# Substitutions in a minibinder against a Pasteurellaceae putative endonuclease

The starting design is a 93-residue helical minibinder, set against a putative endonuclease from Pasteurellaceae. Its first helix lies along a target helix, while its third and fourth reach toward the target's N-terminal region.

Target, possibly one domain of the protein: MKYLTELGLPLIKPHFAQNIELGNTDLIAAKPWSVYLLHCSNQAFYCGISNQPEQRFKAHLAGKGAKFTRMHPPLEMRLVYQALSRAEASRLEAKIKRLSAAQKRSLWCKLAEYLSG

Starting design: MSAAEITDELQDVWLAIILGNEEKIKKALRKAYRLRDYIFKDTPPTEEDLEKLELALRLAEEPELSFKQRKEALSVARSLMNRHSEIQRKKAQ

In silico complex, binder last:
């Protein structure tokens, strides 16, 4: 059996955050929304969406975010997925919010694989 | 299926790829075959994209490939279907 690249298929590596599925920056400009996770001081995870995630993180740090993150300040943010419409981001956010704590932790750790390099 | 339902199902496939085990990947593969039928009946792909998708789906069910390789093949298939669906939604807008 040949490897995928030898069969003319693009090599697709796991890409959890900032992944441009098509390798096309035009998708980012047209669909600016991201889904993110915050690792919070109570060791829980908060999931949200934003079209400006850096600014959103600063708002959470300043206590101007959600009630949850005011009670449990965020320690770190990781992007789950980007280049989404608002509707797509909302649907994925809902799916991530229904994950168990263990599943969110697993997702969080997989995002480190991308972010930590 | 509606465009919203297709998007929702493609997100389920993506999550199965990221967090799934062999059982969840098998379910995601069956879902991917169904999604292909819906997406491509309304909007035929290029011959090149169809060949790539069919090969990716065949490889994703190949028992002699490692689990990692089958996940990668399914990820290729999902990405092709997602791109095709997005292009068609942009044209309809």
């Amino acid at each position: 059996m040949k490897y995928l690249t030898e069969l003319g298929l693009p090599l697709i590596k796991p890409h959890f955050a900032q992944n441009i599925e098509l390798g096309n920056t035009d998708l980012i400009a047209a669909k600016p929304w991201s889904v993110y996770l915050l690792h919070c001081s109570n060791q829980a995870f908060y999931c949200g969406i934003s079209n400006q995630p850096e600014q959103r993180f600063k708002a959470h740090l300043a206590g101007k975010g959600a009630k949850f993150t005011r009670m449990h300040p965020p320690l770190e943010m990781r992007l789950v997925y980007q280049a989404l419409s608002r509707a797509e981001a909302s649907r994925l956010e809902a799916k991530i919010k229904r994950l168990s704590a263990a599943q969110k932790r697993s997702l969080w750790c997989k995002l480190a694989e991308y972010l930590s390099g | 299926m509606s465009a919203a339902e297709i998007t929702d199902e493609l997100q389920d496939v993506w999550l199965a790829i990221i967090l799934g085990n062999e059982e969840k990947i098998k379910k995601a593969l069956r879902k991917a075959y169904r999604l292909r039928d819906y997406i491509f009946k309304d909007t035929p792909p290029t011959e090149e994209d169809l060949e790539k998708l069919e090969l990716a789906l065949r490889l994703a069910e190949e028992p002699e490939l490692s689990f990692k390789q089958r996940k990668e093949a399914l990820s290729v298939a999902r990405s092709l279907m997602n791109r095709h669906s997005e292009i068609q939604r942009k044209k309809a807008q």

All structures and binding outcomes here are computed, not measured. Each trial alters the template, meaning the best binder so far.

## E to P at position 86

Does P at position 86 leave binding better or worse than the template's?

Prediction: Far worse. In helix 4, E86 forms a salt bridge with target K31, close to the like-charged target E88. Proline removes the charge and may distort the helix; no reliable pose emerges.

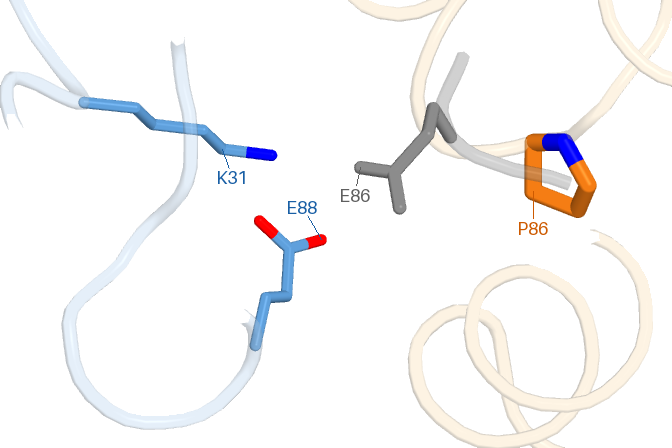
E to P at position 86 near target K31 and E88, with the old side chain gray, the new orange and target residues blue. Dashes in these pictures mark polar contacts in a single prediction; a bond that most other predictions lack is treated as absent in the text.

## E to D at position 86

Would you keep or drop the D86 variant?

Prediction: Drop it; binding suffers greatly. Aspartate preserves the charge, yet the placement becomes uncertain. Its shorter side chain may not reach target K31.

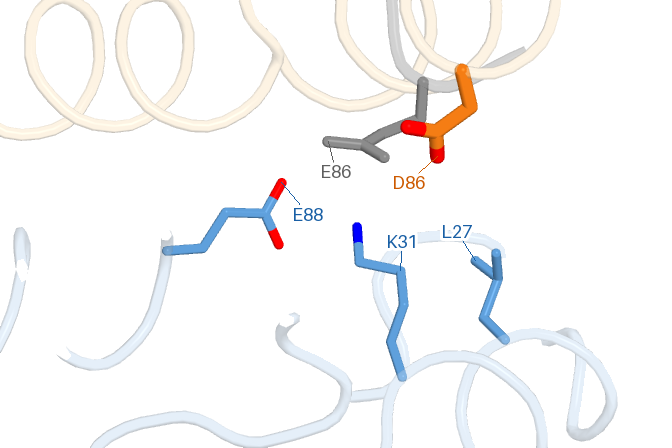
E to D at position 86, overlaid on the template's pose, near target L27, K31 and E88.

## A to E at position 56

Would E at position 56 be a gain or a loss for binding?

Prediction: A large loss. A56, in helix 3, grazes target L9. The variant has no dependable pose, perhaps because a larger, charged group suits that greasy neighbor poorly.

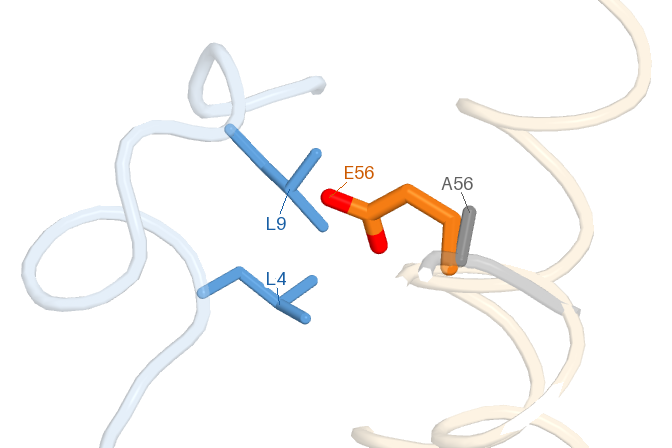
A to E at position 56, overlaid on the template's pose, near target L4 and L9.

## A to S at position 4

Is binding better with S at position 4?

Prediction: No, it is much worse. A4, in helix 1, only brushes target R91, which hardly explains why serine leaves the pose unresolved.

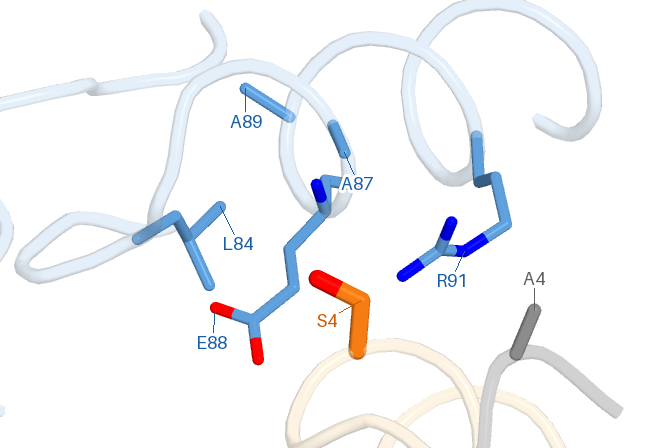
A to S at position 4, overlaid on the template's pose, near target A87, E88 and R91.

## Q to F at position 11, I to V at position 18, E to P at position 86

Does this triple variant retain less affinity than the template?

Prediction: Yes, less. In helix 1, Q11 hydrogen-bonds to the backbone of target E88 and L92. F11 cannot, though it still packs against target L92 and K95 and adds Y81 and L84. As the pose shifts, binder residue 18 moves from target F16 to L107 and K110, and P86 lacks the salt bridge. The substitutions' effects cannot be separated.

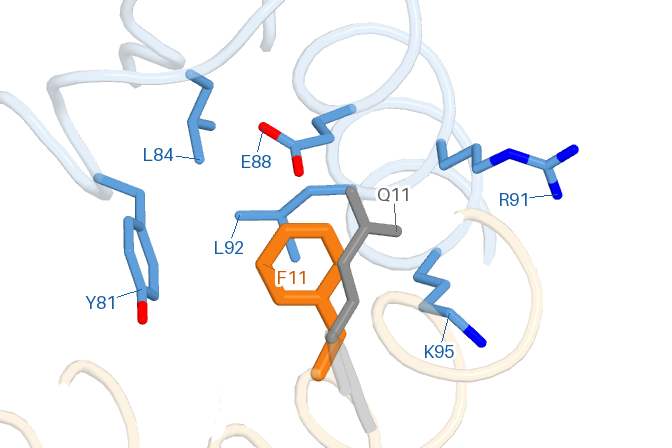
Q to F at position 11 among target Y81, L84, E88, L92 and K95.

## L to E at position 15

With E at position 15, does the binder hold the target better or worse than the template does?

Prediction: Far worse. L15, in helix 1, rests against target L92 and K95. Glutamate gives no trustworthy pose, suggesting that nonpolar packing matters more here than an acid beside the lysine.

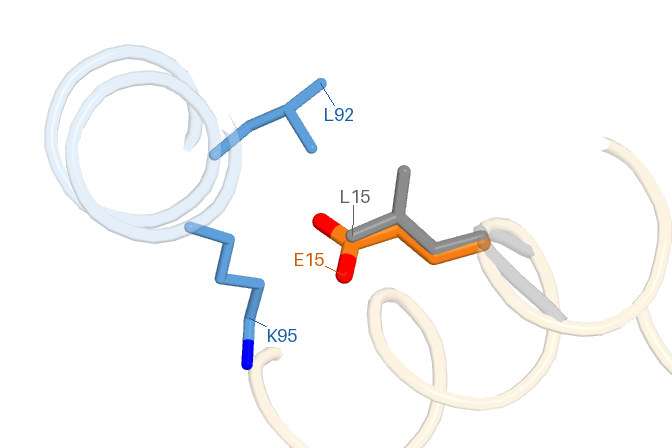
L to E at position 15, overlaid on the template's pose, near target L92 and K95.

## I to V at position 18

Would you keep or drop V18 on its own?

Prediction: Drop it; binding falls sharply. I18 leans on target F16, and the valine variant finds no secure placement. The smaller side chain may weaken that packing, although the triple variant containing it fares less badly.

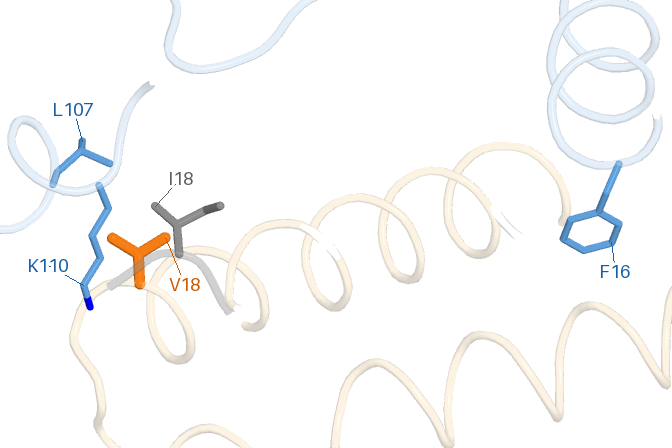
I to V at position 18 near target F16, L107 and K110.

## E to R at position 72

Would R at position 72 be a gain or a loss?

Prediction: A heavy loss. E72, in helix 4, skims target L4 and I12. Long, positive arginine may fit badly there, but its pose is too uncertain to tell.

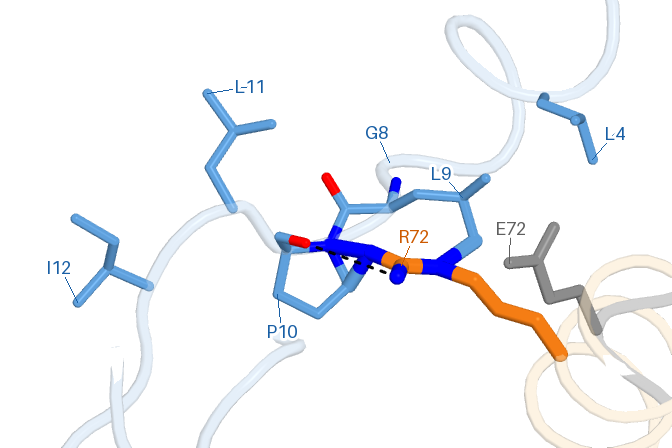
E to R at position 72 near target L4, L9 and I12.

## T to S at position 7, W to F at position 14, E to R at position 48

Is binding better after these substitutions?

Prediction: No, it is far worse. In helix 1, W14 covers target V80, Y81 and L92, whereas F14 reaches only Y81. S7 trades packing on target E88 for a hydrogen bond to it. Position 48, in helix 3, has no lasting contact either way. The pose shifts, shedding packing on target L9, I12 and F16. The smaller ring is a plausible cause, though not isolated here.

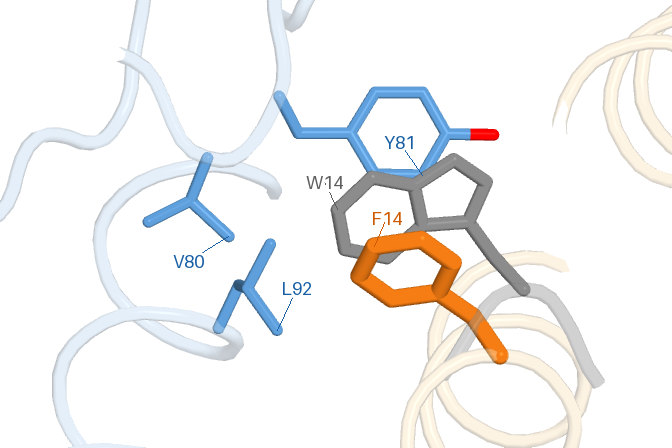
W to F at position 14 beside target V80, Y81 and L92.

## L to F at position 59

Does the F59 variant retain less affinity than the template?

Prediction: Yes, much less. L59, in helix 3, nestles among target L4, L7 and L9. Phenylalanine is also hydrophobic but yields no reliable pose, so shape probably matters.

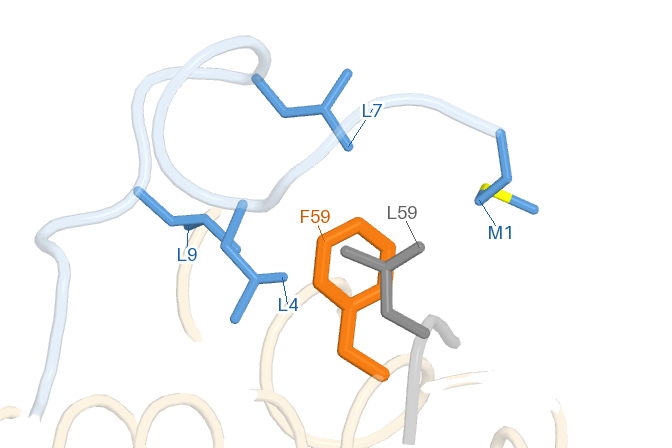
L to F at position 59, overlaid on the template's pose, near target M1, L4, L7 and L9.

## E to Q at position 62

Does Q at position 62 leave the binder better or worse at holding the target?

Prediction: Much worse. E62 sits in a loop without a persistent target contact, so the contacts do not explain why neutralizing it unsettles the pose.

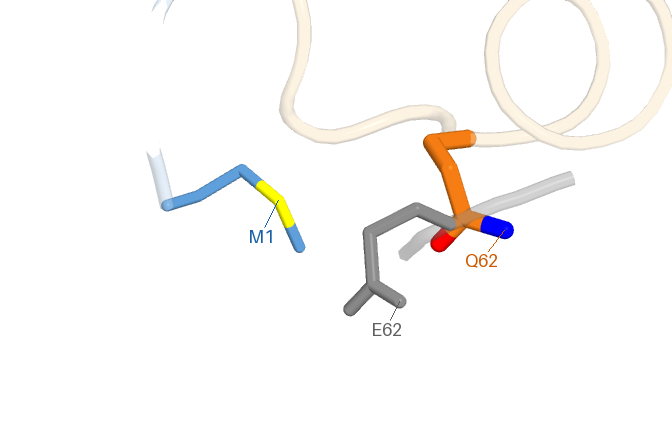
E to Q at position 62, overlaid on the template's pose, near target M1.

## R to Q at position 83

Would you keep or drop the Q83 variant?

Prediction: Keep it; binding improves. Both side chains pack from helix 4 against target L22, while binder I18 loses target F16. A neutral residue may suit the neighboring leucine better. This becomes the template.

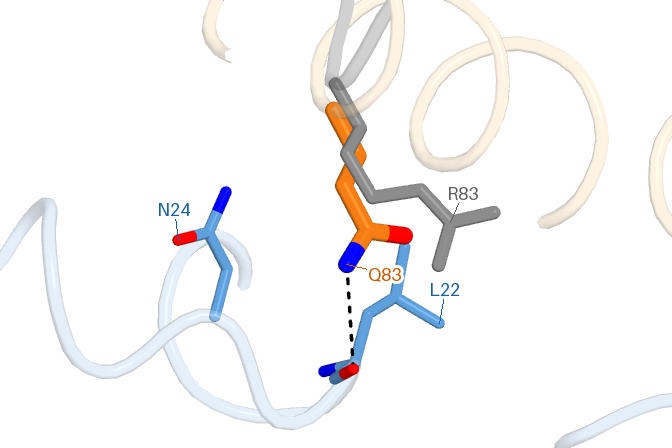
R to Q at position 83 near target L22 and N24.

## D to Y at position 12

Would Y at position 12 be a gain or a loss?

Prediction: A large loss. D12, in helix 1, forms a salt bridge with target K95. Tyrosine cannot replace that charge pairing, which may be why no clear pose forms.

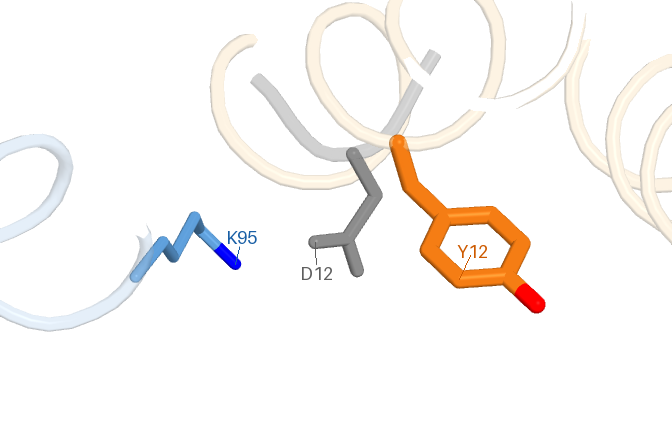
D to Y at position 12, overlaid on the template's pose, near target K95.

## K to Q at position 24, K to S at position 68, R to K at position 70

Is binding better after these substitutions?

Prediction: Better, yes. Helix 2 loses the glancing contact of K24 with target Q103; positions 68 and 70, in helix 4, hold no steady contact before or after. Binder L59 gains packing on target L9, and binder Q83 leaves target L22. Reduced positive charge might help, but no single substitution can be credited. All three enter the template.

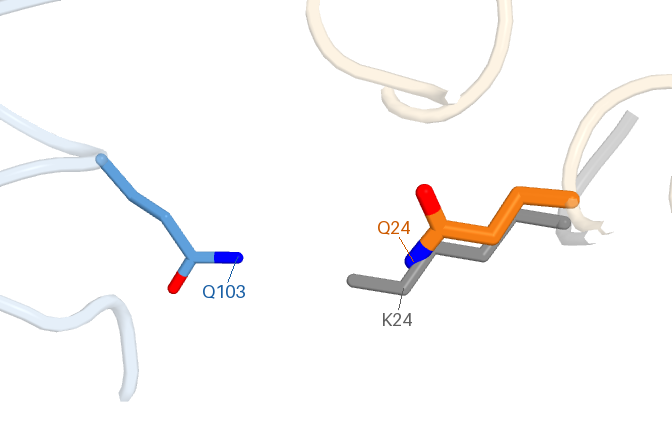
K to Q at position 24 near target Q103.

## W to F at position 14

Does F14 alone retain less affinity than the template?

Prediction: Yes, far less. The template's W14 lies on target V80 and Y81, and phenylalanine leaves the placement in doubt. An aromatic ring is apparently not enough without tryptophan's breadth.

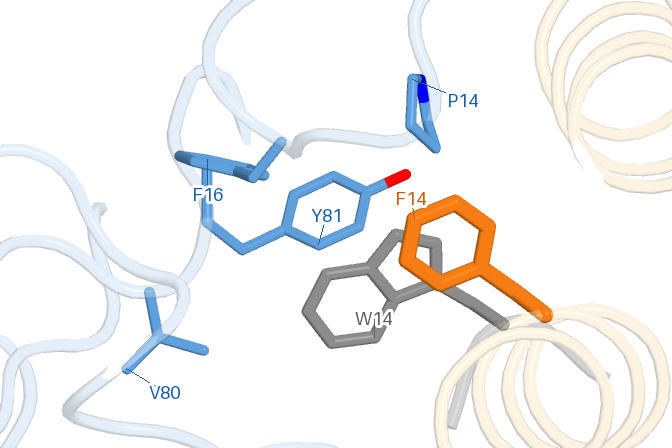
W to F at position 14, overlaid on the template's pose, near target F16, V80 and Y81.

## A to G at position 16

Does the G16 variant bind the target better or worse than the template does?

Prediction: Worse. Neither residue consistently touches the target, though binder L59 loses target L7. Flexible glycine may loosen helix 1.

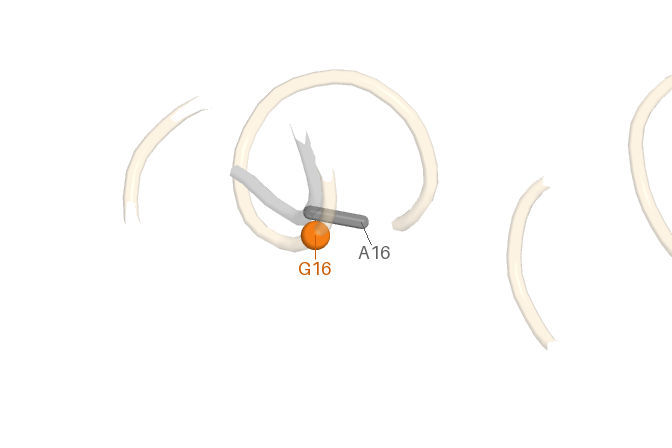
A to G at position 16, with no target residue close enough to draw.

## A to L at position 4, E to T at position 72, R to L at position 89

Would you keep or drop this variant?

Prediction: Either way; binding is about equal. Light touches become packing in a shifted pose: binder L4 meets target A87 and R91, and T72 meets target L9 and I12. In helix 4, replacing R89 removes both a salt bridge to target E88 and a like charge near target K31. Gains and losses may cancel, and the template stays.

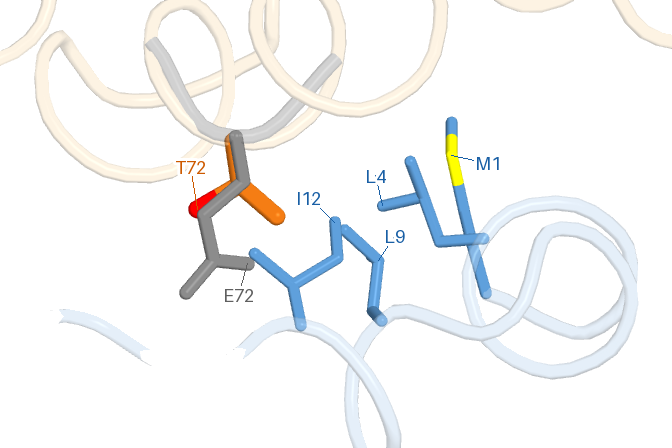
E to T at position 72 near target M1, L4, L9 and I12.

## W to T at position 14

Would T at position 14 be a gain or a loss?

Prediction: A severe loss, with no convincing pose. Small, polar threonine probably cannot cover target V80 and Y81 as tryptophan does.

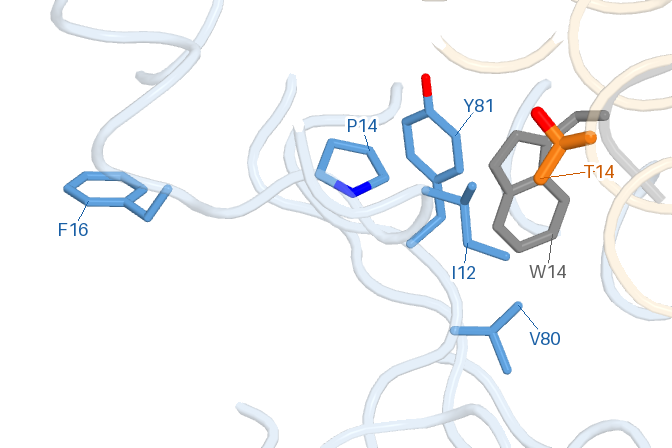
W to T at position 14, overlaid on the template's pose, near target F16, V80 and Y81.

## L to E at position 57

Is binding better with E at position 57?

Prediction: Better, yes. This helix 3 position has no steady target contact before or after, so the effect seems indirect. The pose shifts: binder D8 gains a salt bridge to target R91, and I18 packs on target L107 and K110. Binder L59 and V76 release target L7, L9 and I12. This becomes the template.

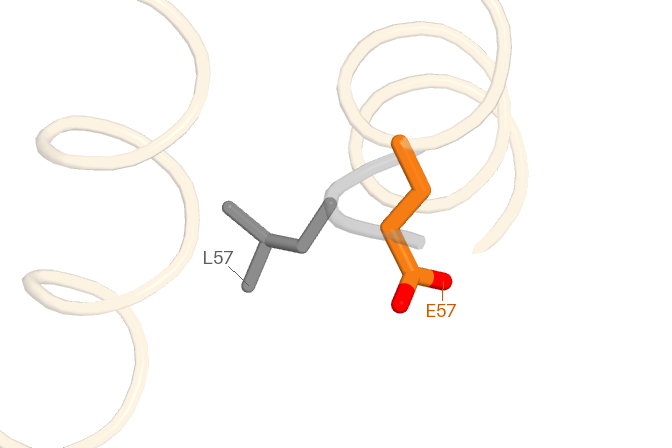
L to E at position 57, with no target residue close enough to draw.

## The resulting design

The best design carries Q24, E57, S68, K70 and Q83. It is predicted to bind far better than the start, with a confidently modelled interface.

Final design: MSAAEITDELQDVWLAIILGNEEQIKKALRKAYRLRDYIFKDTPPTEEDLEKLELAERLAEEPELSFSQKKEALSVARSLMNQHSEIQRKKAQ

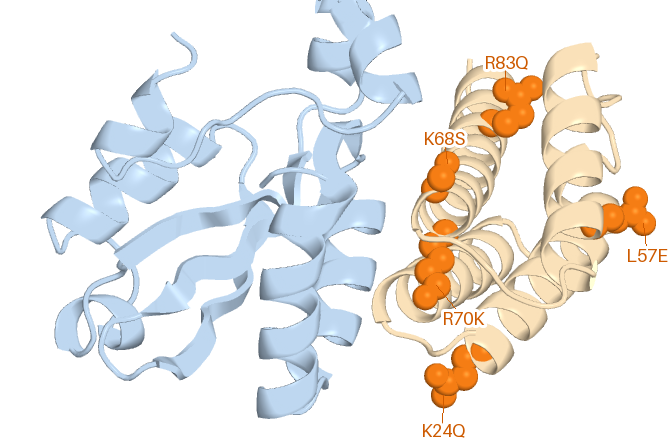
The final complex, with the target pale blue, the binder pale orange and side chains that differ from the start as orange spheres.

## What this target wants

The predictions favor a first helix that combines acids with hydrophobic packing. Binder D8 pairs with target R91 and K95, D12 with K95, and Q11 hydrogen-bonds to the backbone of target E88 and L92. Broad W14 covers target V80, Y81 and L115. Aliphatic L15 meets target L92 and K95, while I18 and L19 pack around target L107.

Helix 4 completes the modelled interface. Binder F67, K71 and L74 rest on target Y114, R78 and M81 rest on target Y81, and S85 hydrogen-bonds to target K31 and E88.

The predictions discourage shrinking binder W14 or I18, putting an acid at position 15, replacing D12 with an aromatic or putting glycine at 16. On the starting design, they also disfavor P or D at 86, S at 4, E at 56, F at 59, Q at 62 and R at 72. The favored substitutions all lie outside the final contacts and, taken together, make the binder more negative, a possible advantage against a site rich in lysine and arginine.